# A minibinder against a gammaproteobacterial GGDEF domain-containing protein

The starting design, 65 residues long, lays its first strand alongside a strand of the target, a GGDEF domain-containing protein from Gammaproteobacteria. All structures and binding effects here come from computation, not experiment.

Target: NIINAIKTGDVKRAPRLEAMLSKAIETNKQRELSYVRQATIDALTGCKNRRAFDSDIAALMNDHQPFALALVDIDNFKSINDTWGHLNGDIVLRNVAREGLQVLRPLEISLYRYGGEEFAVVFPAEHIDN

Starting binder: MLSWRERVAEFLEERLGSNAEEEEEEEEEEDDDDDDDFLRIRVEVYEYDPKTGVLAKPLIFYLNI

Here is the predicted structure of the unmutated complex.
Amino acid sequence: NIINAIKTGDVKRAPRLEAMLSKAIETNKQRELSYVRQATIDALTGCKNRRAFDSDIAALMNDHQPFALALVDIDNFKSINDTWGHLNGDIVLRNVAREGLQVLRPLEISLYRYGGEEFAVVFPAEHIDN
Amino acid sequence: MLSWRERVAEFLEERLGSNAEEEEEEEEEEDDDDDDDFLRIRVEVYEYDPKTGVLAKPLIFYLNI
């Protein structure tokens, strides 16, 4: 506990040092949050990524929890990219994710981008059951 | 009573599918842009049974969004 150690050591004599150390801790915390986001969040769409999906599913299976899994595929997405360009395909992906997150996030149901045009939704038993 | 897969499918269709927005038939020449060639998604819904460790066979359906 570095903050407590600083407080119990003669911190009053080094207020500038305390400020510098506190800022360094905050900066490192922000860096760690950025790494977590990179590891679990799809940068294009803002939903969870494939790595997060694999981890979350494994955890549910290891805990012997029932769940429903919806695999979602955009029909003809390759044709959209081929006809309208990669940029329009990205817009489509963002819109699909936005619509899904708007519906699912308030219910604490996770949406994942599993592949280039594939999304997944995991429904724990307690959210839909009865 | 609906199975869990059917409840999930009903939920997704209600919240993500076209929202019961009925096109006026008098604008039939306006085609059904939202209906025909807009984003159609294919959804497979599986149910995991922890007793067997196997995903149950899917319920498959399509939505226009």

Binder residues Arg40, Arg42, Glu44, Tyr46 and Tyr48 form backbone hydrogen bonds along the target from Asp75 to Phe67. The binder's first helix covers a hydrophobic patch around target Val103, Phe123 and Ile128.

Each candidate makes several swaps in the incumbent, the best design so far, so individual effects can only be inferred. Residues are the binder's unless assigned to the target.

## Leucine in place of Trp4, arginine in place of Glu10 and Glu44

The predicted verdict is an improved binder. Arg44 keeps its backbone bond and adds salt bridges to target Asp73 and Glu118, while Arg42 gains one to target Asp73. Positive charge plausibly suits this acidic patch better than glutamate. Leu4 gives up target Pro66 and Pro124, and Arg10 grazes target Asn130. All three swaps carry forward.

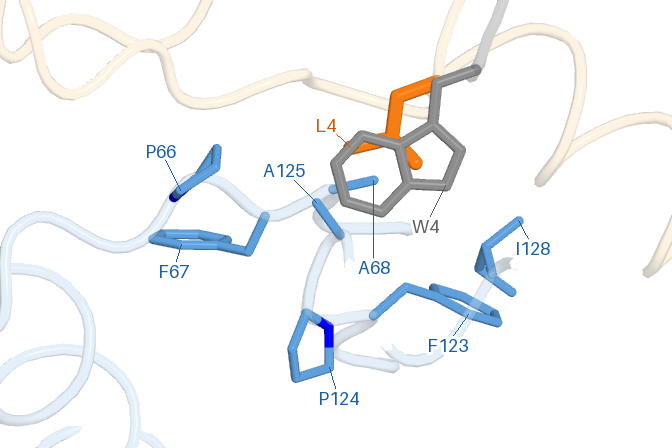
Leucine (orange) in place of Trp4 (gray), with target residues including Phe67 and Ile128 (blue). Throughout, dashed lines are the polar contacts of just the one model drawn; the text counts only contacts that most of the models share.

## Glutamine in place of Arg10, isoleucine of Arg42, methionine of Pro50, leucine of Ile65

With these swaps, the binder is expected to bind far less tightly. Ile42 cannot form the salt bridge to target Asp73, and Arg44 loses its bridge to target Glu118. Met50 and Leu65 keep their predecessors' partners, so lost charge pairing is a likely cause.

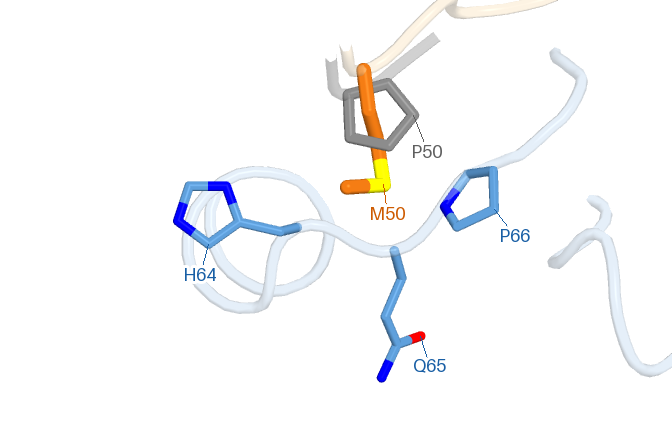
Methionine in place of Pro50, beside target His64, Gln65 and Pro66.

## Glutamine in place of Arg15, phenylalanine of Leu16, valine of Glu23

The thing to know is that this set leaves the predicted interaction about the same. Gln15 still touches target Val103 and Phe16 adds target Gly100, but Phe11 loses target Val103. Position 23 makes no lasting contact either way. The incumbent stays.

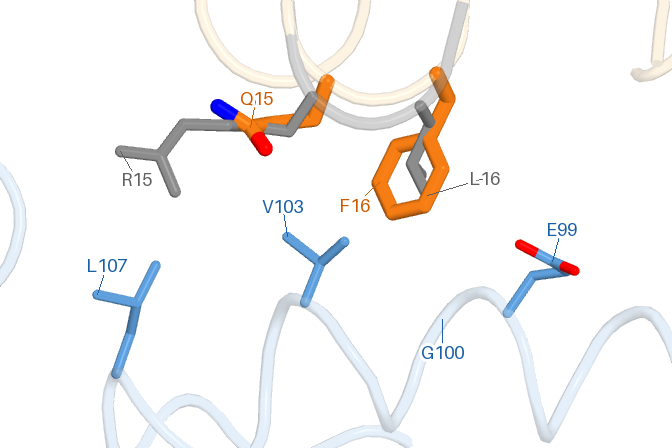
Phenylalanine in place of Leu16 and glutamine of Arg15, near target Gly100 and Val103.

## Isoleucine in place of Arg7 and Val45, lysine of Arg40, methionine of Ile65

The computed verdict is a greatly impaired binder. No reliable placement emerges, so the new contacts are unknown. The incumbent uses Arg7 against target Ile128 and Asn130, and Arg40 to bridge to target Asp75.

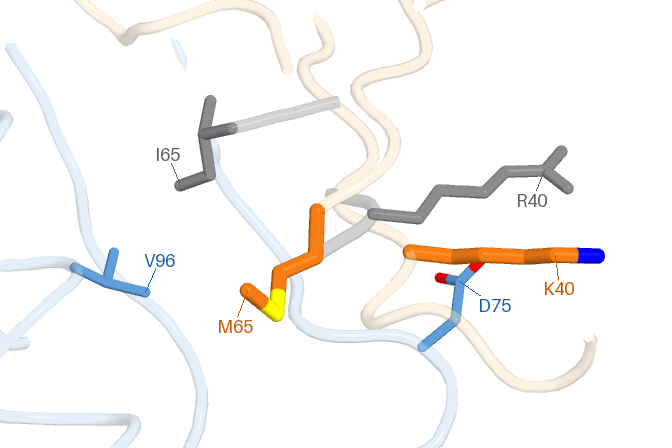
Lysine in place of Arg40 and methionine of Ile65, with target Asp75 and Val96.

## Leucine in place of Arg7, glutamate of Arg15, lysine of Arg42, isoleucine of Tyr46

This candidate is expected to bind much less tightly, and its position on the target is uncertain. Disturbing Arg42's bridge to target Asp73, or Tyr46's packing against target Leu71, may contribute.

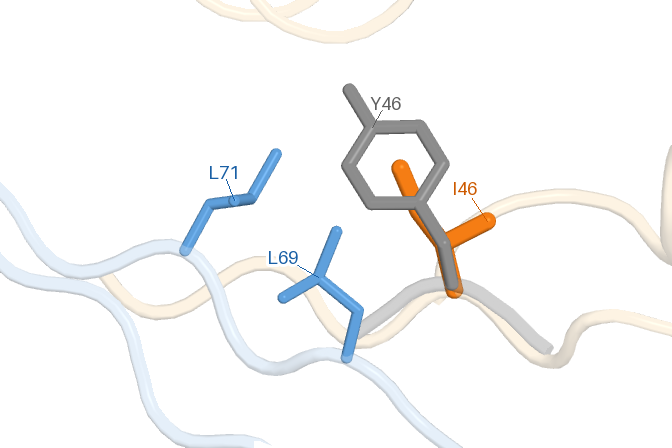
Isoleucine in place of Tyr46, with target Leu69 and Leu71.

## Methionine in place of Leu4, phenylalanine of Leu39, threonine of Glu47

These swaps weaken the predicted interaction. Met4 loses target Phe67 and Ala125, Phe39 trades target Ile74 for Ile80, and Arg44 loses its bridge to target Glu118. Thr47 stays marginal, so the cost probably lies in those lost contacts.

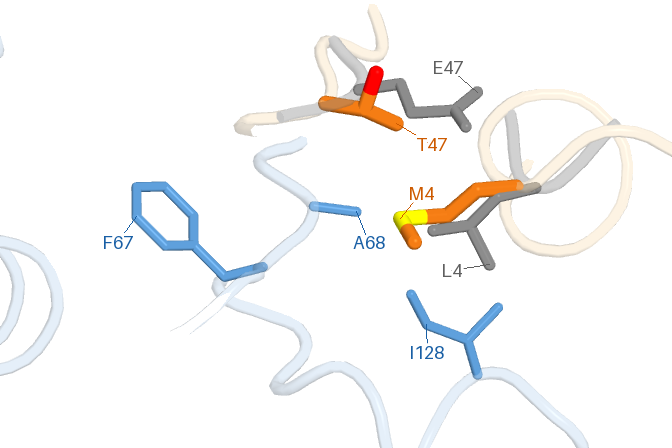
Methionine in place of Leu4 and threonine of Glu47, near target Phe67, Ala68 and Ile128, with the old binder overlaid on the new pose.

## Isoleucine in place of Leu12, leucine of Val45 and Pro50

The modelled verdict is a severely impaired binder. Ile12 and Leu50 keep the same partners, and Leu45 settles against target Ala70. Phe11 shifts from target Val103 to Ile109. The contacts do not explain so large a drop.

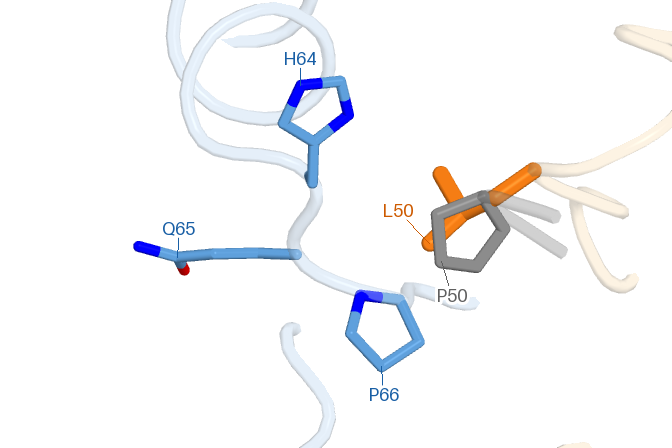
Leucine in place of Pro50, beside target His64, Gln65 and Pro66.

## Glutamate in place of Arg7, methionine of Arg15 and Leu39

With this set, binding is expected to be far weaker. Met39 adds target Ile80, but Glu7 loses target Asn130, Phe11 and Leu16 leave target Val103, and Arg44's bridge to target Asp73 breaks. Glu7 may also be repelled by nearby target Asp129.

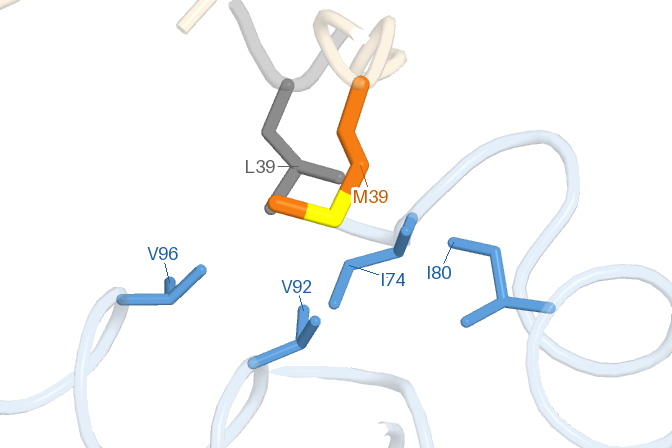
Methionine in place of Leu39, among target Ile74, Ile80 and Val92.

## Tryptophan in place of Arg7, asparagine of Phe11, phenylalanine of Arg40

The main point is that these swaps sharply weaken the predicted interaction. There is no dependable pose. Polar asparagine seems a poor substitute for a ring lying among target Val103, Leu104, Leu107 and Phe123, and Phe40 has no charge to offer target Asp75.

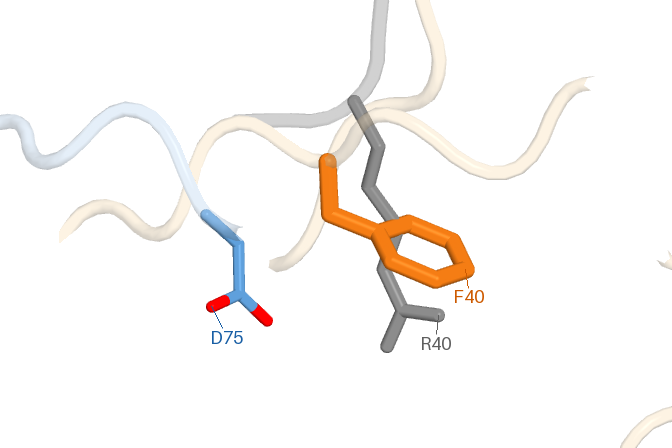
Phenylalanine in place of Arg40, with target Asp75.

## Asparagine in place of Arg15, phenylalanine of Leu16, glycine of Phe38, leucine of Ile41

The predicted verdict is a better binder. Phe16 reaches target Gly100 and Leu104 as well as Val103, and Arg10 gains a hydrogen bond to the backbone of target Asn130. Asn15 keeps target Val103, Leu41 keeps target Val72 and Ile74, and position 38 stays free. Phe16 also appears in the earlier neutral candidate, so any benefit may depend on its companions. All four swaps carry forward.

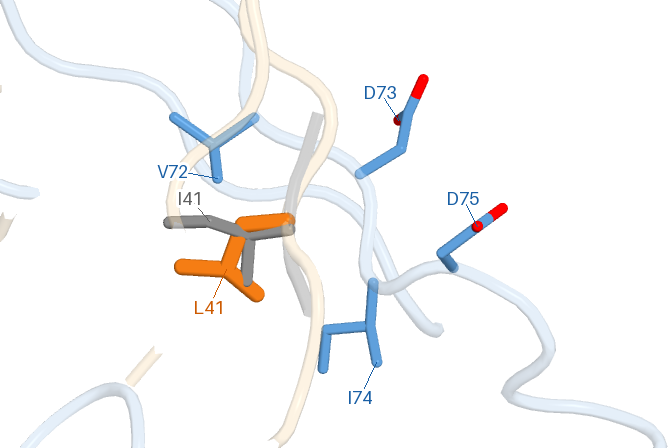
Leucine in place of Ile41, beside target Val72 and Ile74.

## Phenylalanine in place of Leu4 and Tyr48, leucine of Val45

With these swaps, the binder is expected to bind less tightly. Phe4 adds target Phe123, while Leu45 and Phe48 keep the existing contacts. Arg10 loses its bond to target Asn130, perhaps because added bulk nudges the helix.

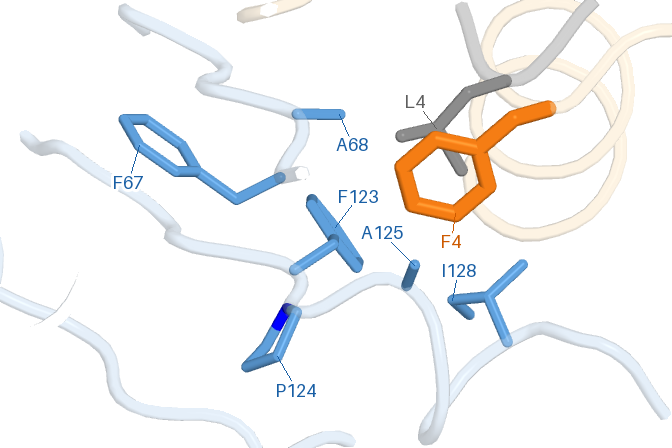
Phenylalanine in place of Leu4, near target Phe67, Phe123 and Ile128.

## Methionine in place of Asn15, asparagine of Arg40 and Tyr48, tyrosine of Val45

This combination greatly weakens the computed interaction and leaves the pose unresolved. Both ends of the strand may suffer, since Asn40 lacks the charge for target Asp75 and Asn48 lacks the ring that covers target Met61 and Phe67.

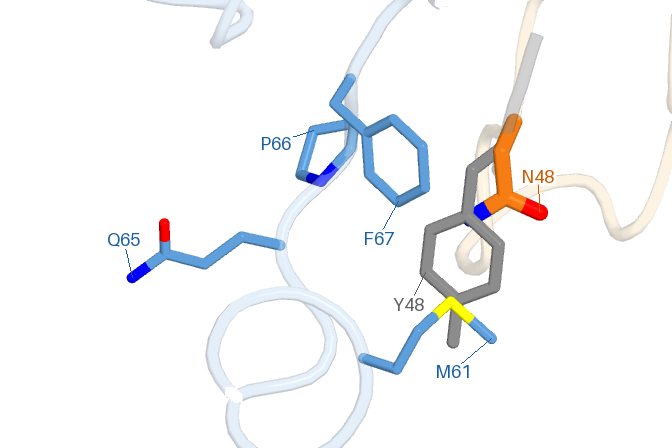
Asparagine in place of Tyr48, with target Met61 and Phe67.

## Glutamine in place of Arg7, phenylalanine of Leu39, leucine of Val45

The modelled verdict is an impaired binder. Gln7 touches target Ile128 but lacks arginine's hydrogen bonds to target Asp129 and Asn130, and Arg10's bond goes too. Phe39 again trades target Ile74 for Ile80, while Leu45 stays on target Ala70. New packing elsewhere apparently fails to compensate.

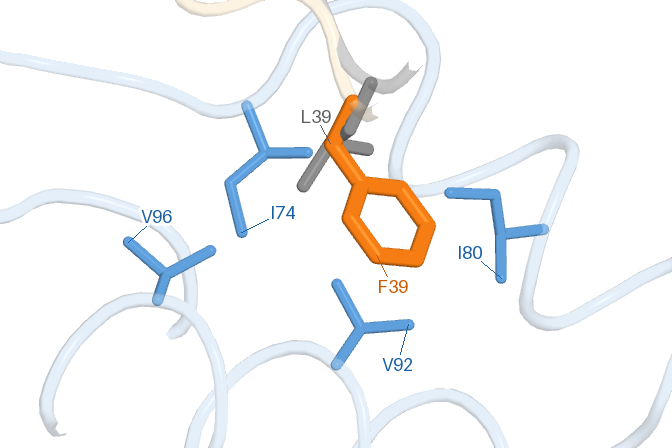
Phenylalanine in place of Leu39, among target Ile74, Ile80 and Val92.

## Leucine in place of Phe16, Arg44 and Tyr48

With these leucines, the binder is expected to bind far less tightly. Leu16 loses target Gly100 and Leu104 while gaining Glu99, Leu44 cannot bridge to target Asp73, and Leu48 misses target Met61. The backbone bonds at 44 and 48 survive, suggesting that strand pairing needs side-chain support.

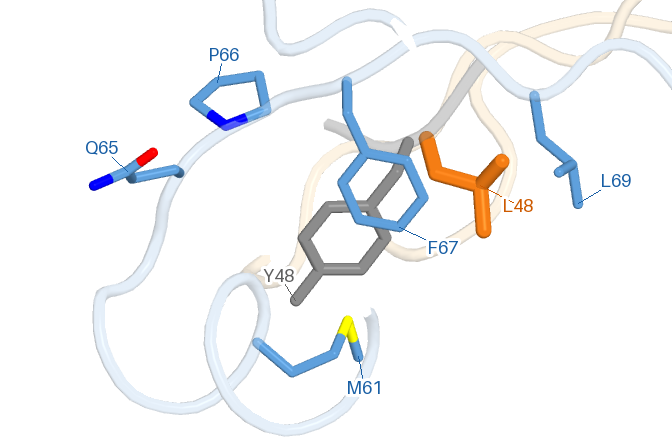
Leucine in place of Tyr48, near target Met61 and Phe67.

## Phenylalanine in place of Leu55, serine of Ala56, leucine of Ile65

The thing to know is that this set strengthens the predicted interaction. Leu55 makes no lasting contact, whereas Phe55 lies against target Met61, Phe67 and Leu69, a hydrophobic surface that plausibly suits the larger ring. Leu65 firms up a glancing contact with target Val96, and Ser56 stays uninvolved. All three swaps carry forward.

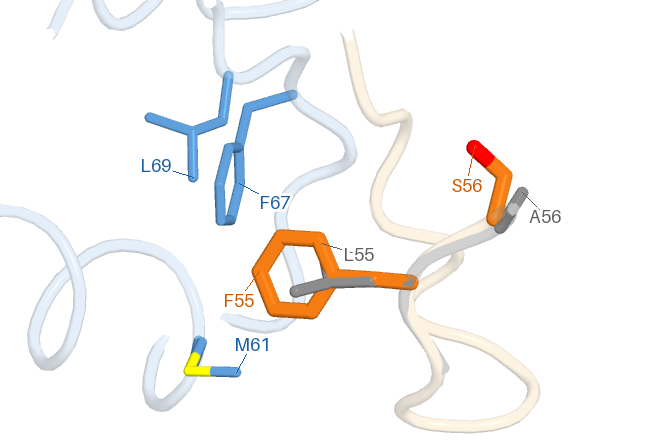
Phenylalanine in place of Leu55 and serine of Ala56, with target Met61, Phe67 and Leu69.

## Phenylalanine in place of Val8 and Val45, asparagine of Phe16, valine of Tyr46

The computed verdict is a much poorer binder. Phe8 meets target Phe53 and Leu69 instead of Phe123, which Phe45 now touches. Asn16 leaves the target helix, and Val46 packs against target Leu69 instead of Leu71. The new rings seem to displace the binder's helix.

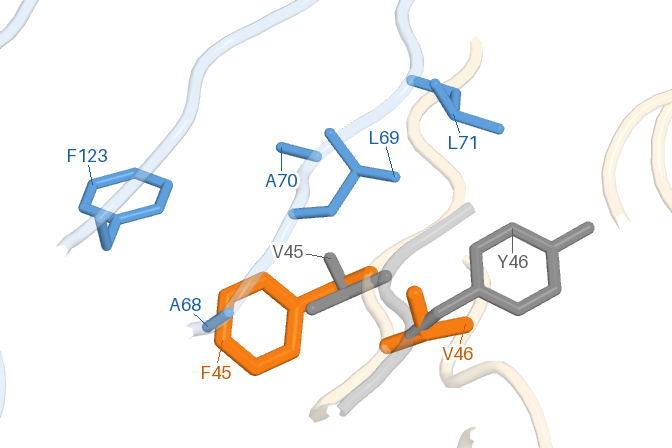
Valine in place of Tyr46 and phenylalanine of Val45, near target Leu69, Ala70 and Phe123.

## Leucine in place of Phe11 and Phe55, methionine of Arg42, lysine of Tyr48

With these swaps, much weaker binding is expected. Leu11 loses target Leu104 and Ile128, Leu55 loses all the ring's contacts, and Met42 forfeits the bridge to target Asp73. Lys48 keeps tyrosine's partners. Lost packing and charge pairing probably both contribute, and the incumbent stays.

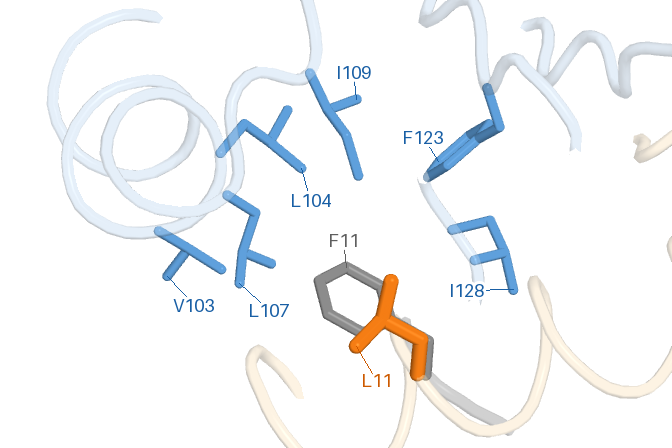
Leucine in place of Phe11, among target Leu104, Leu107, Phe123 and Ile128.

## The resulting design

The best design, predicted to bind far better than the start, carries Leu4, Arg10, Asn15, Phe16, Gly38, Leu41, Arg44, Phe55, Ser56 and Leu65.

Final binder: MLSLRERVARFLEENFGSNAEEEEEEEEEEDDDDDDDGLRLRVRVYEYDPKTGVFSKPLIFYLNL

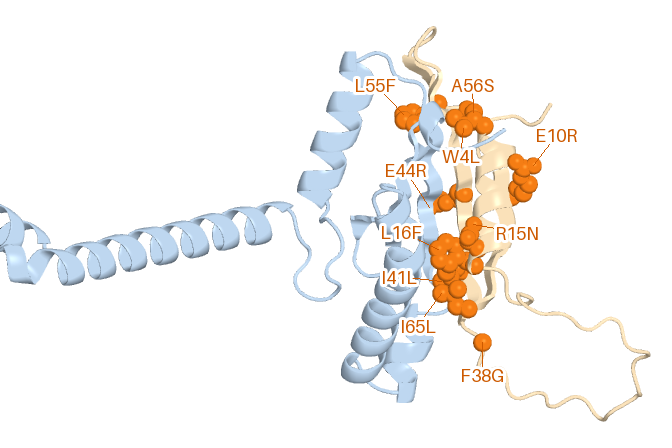
The final complex, with the target pale blue, the binder pale orange and changed side chains as orange spheres.

## What the target wants

The predictions favor a paired strand with arginines at 40, 42 and 44 facing target Asp75, Asp73 and Glu118. Further along, they favor aromatics: Tyr46 on target Leu71, and Tyr48 and Phe55 over target Met61 and Phe67.

On the helix, they favor Phe11 and Phe16 around target Leu104, smaller aliphatic residues at 4 and 8, and Arg7 and Arg10 near target Asn130. Leucines at 39, 41 and 65 cover target Val72, Ile74, Val92 and Val96.

They disfavor enlarging Val45 or replacing Arg7, Phe11, Leu39, Pro50, or the strand's arginines and tyrosines. Every candidate lacking Arg40 also lacks a reliable pose. Because these swaps always come in groups, the warnings are trends rather than isolated effects.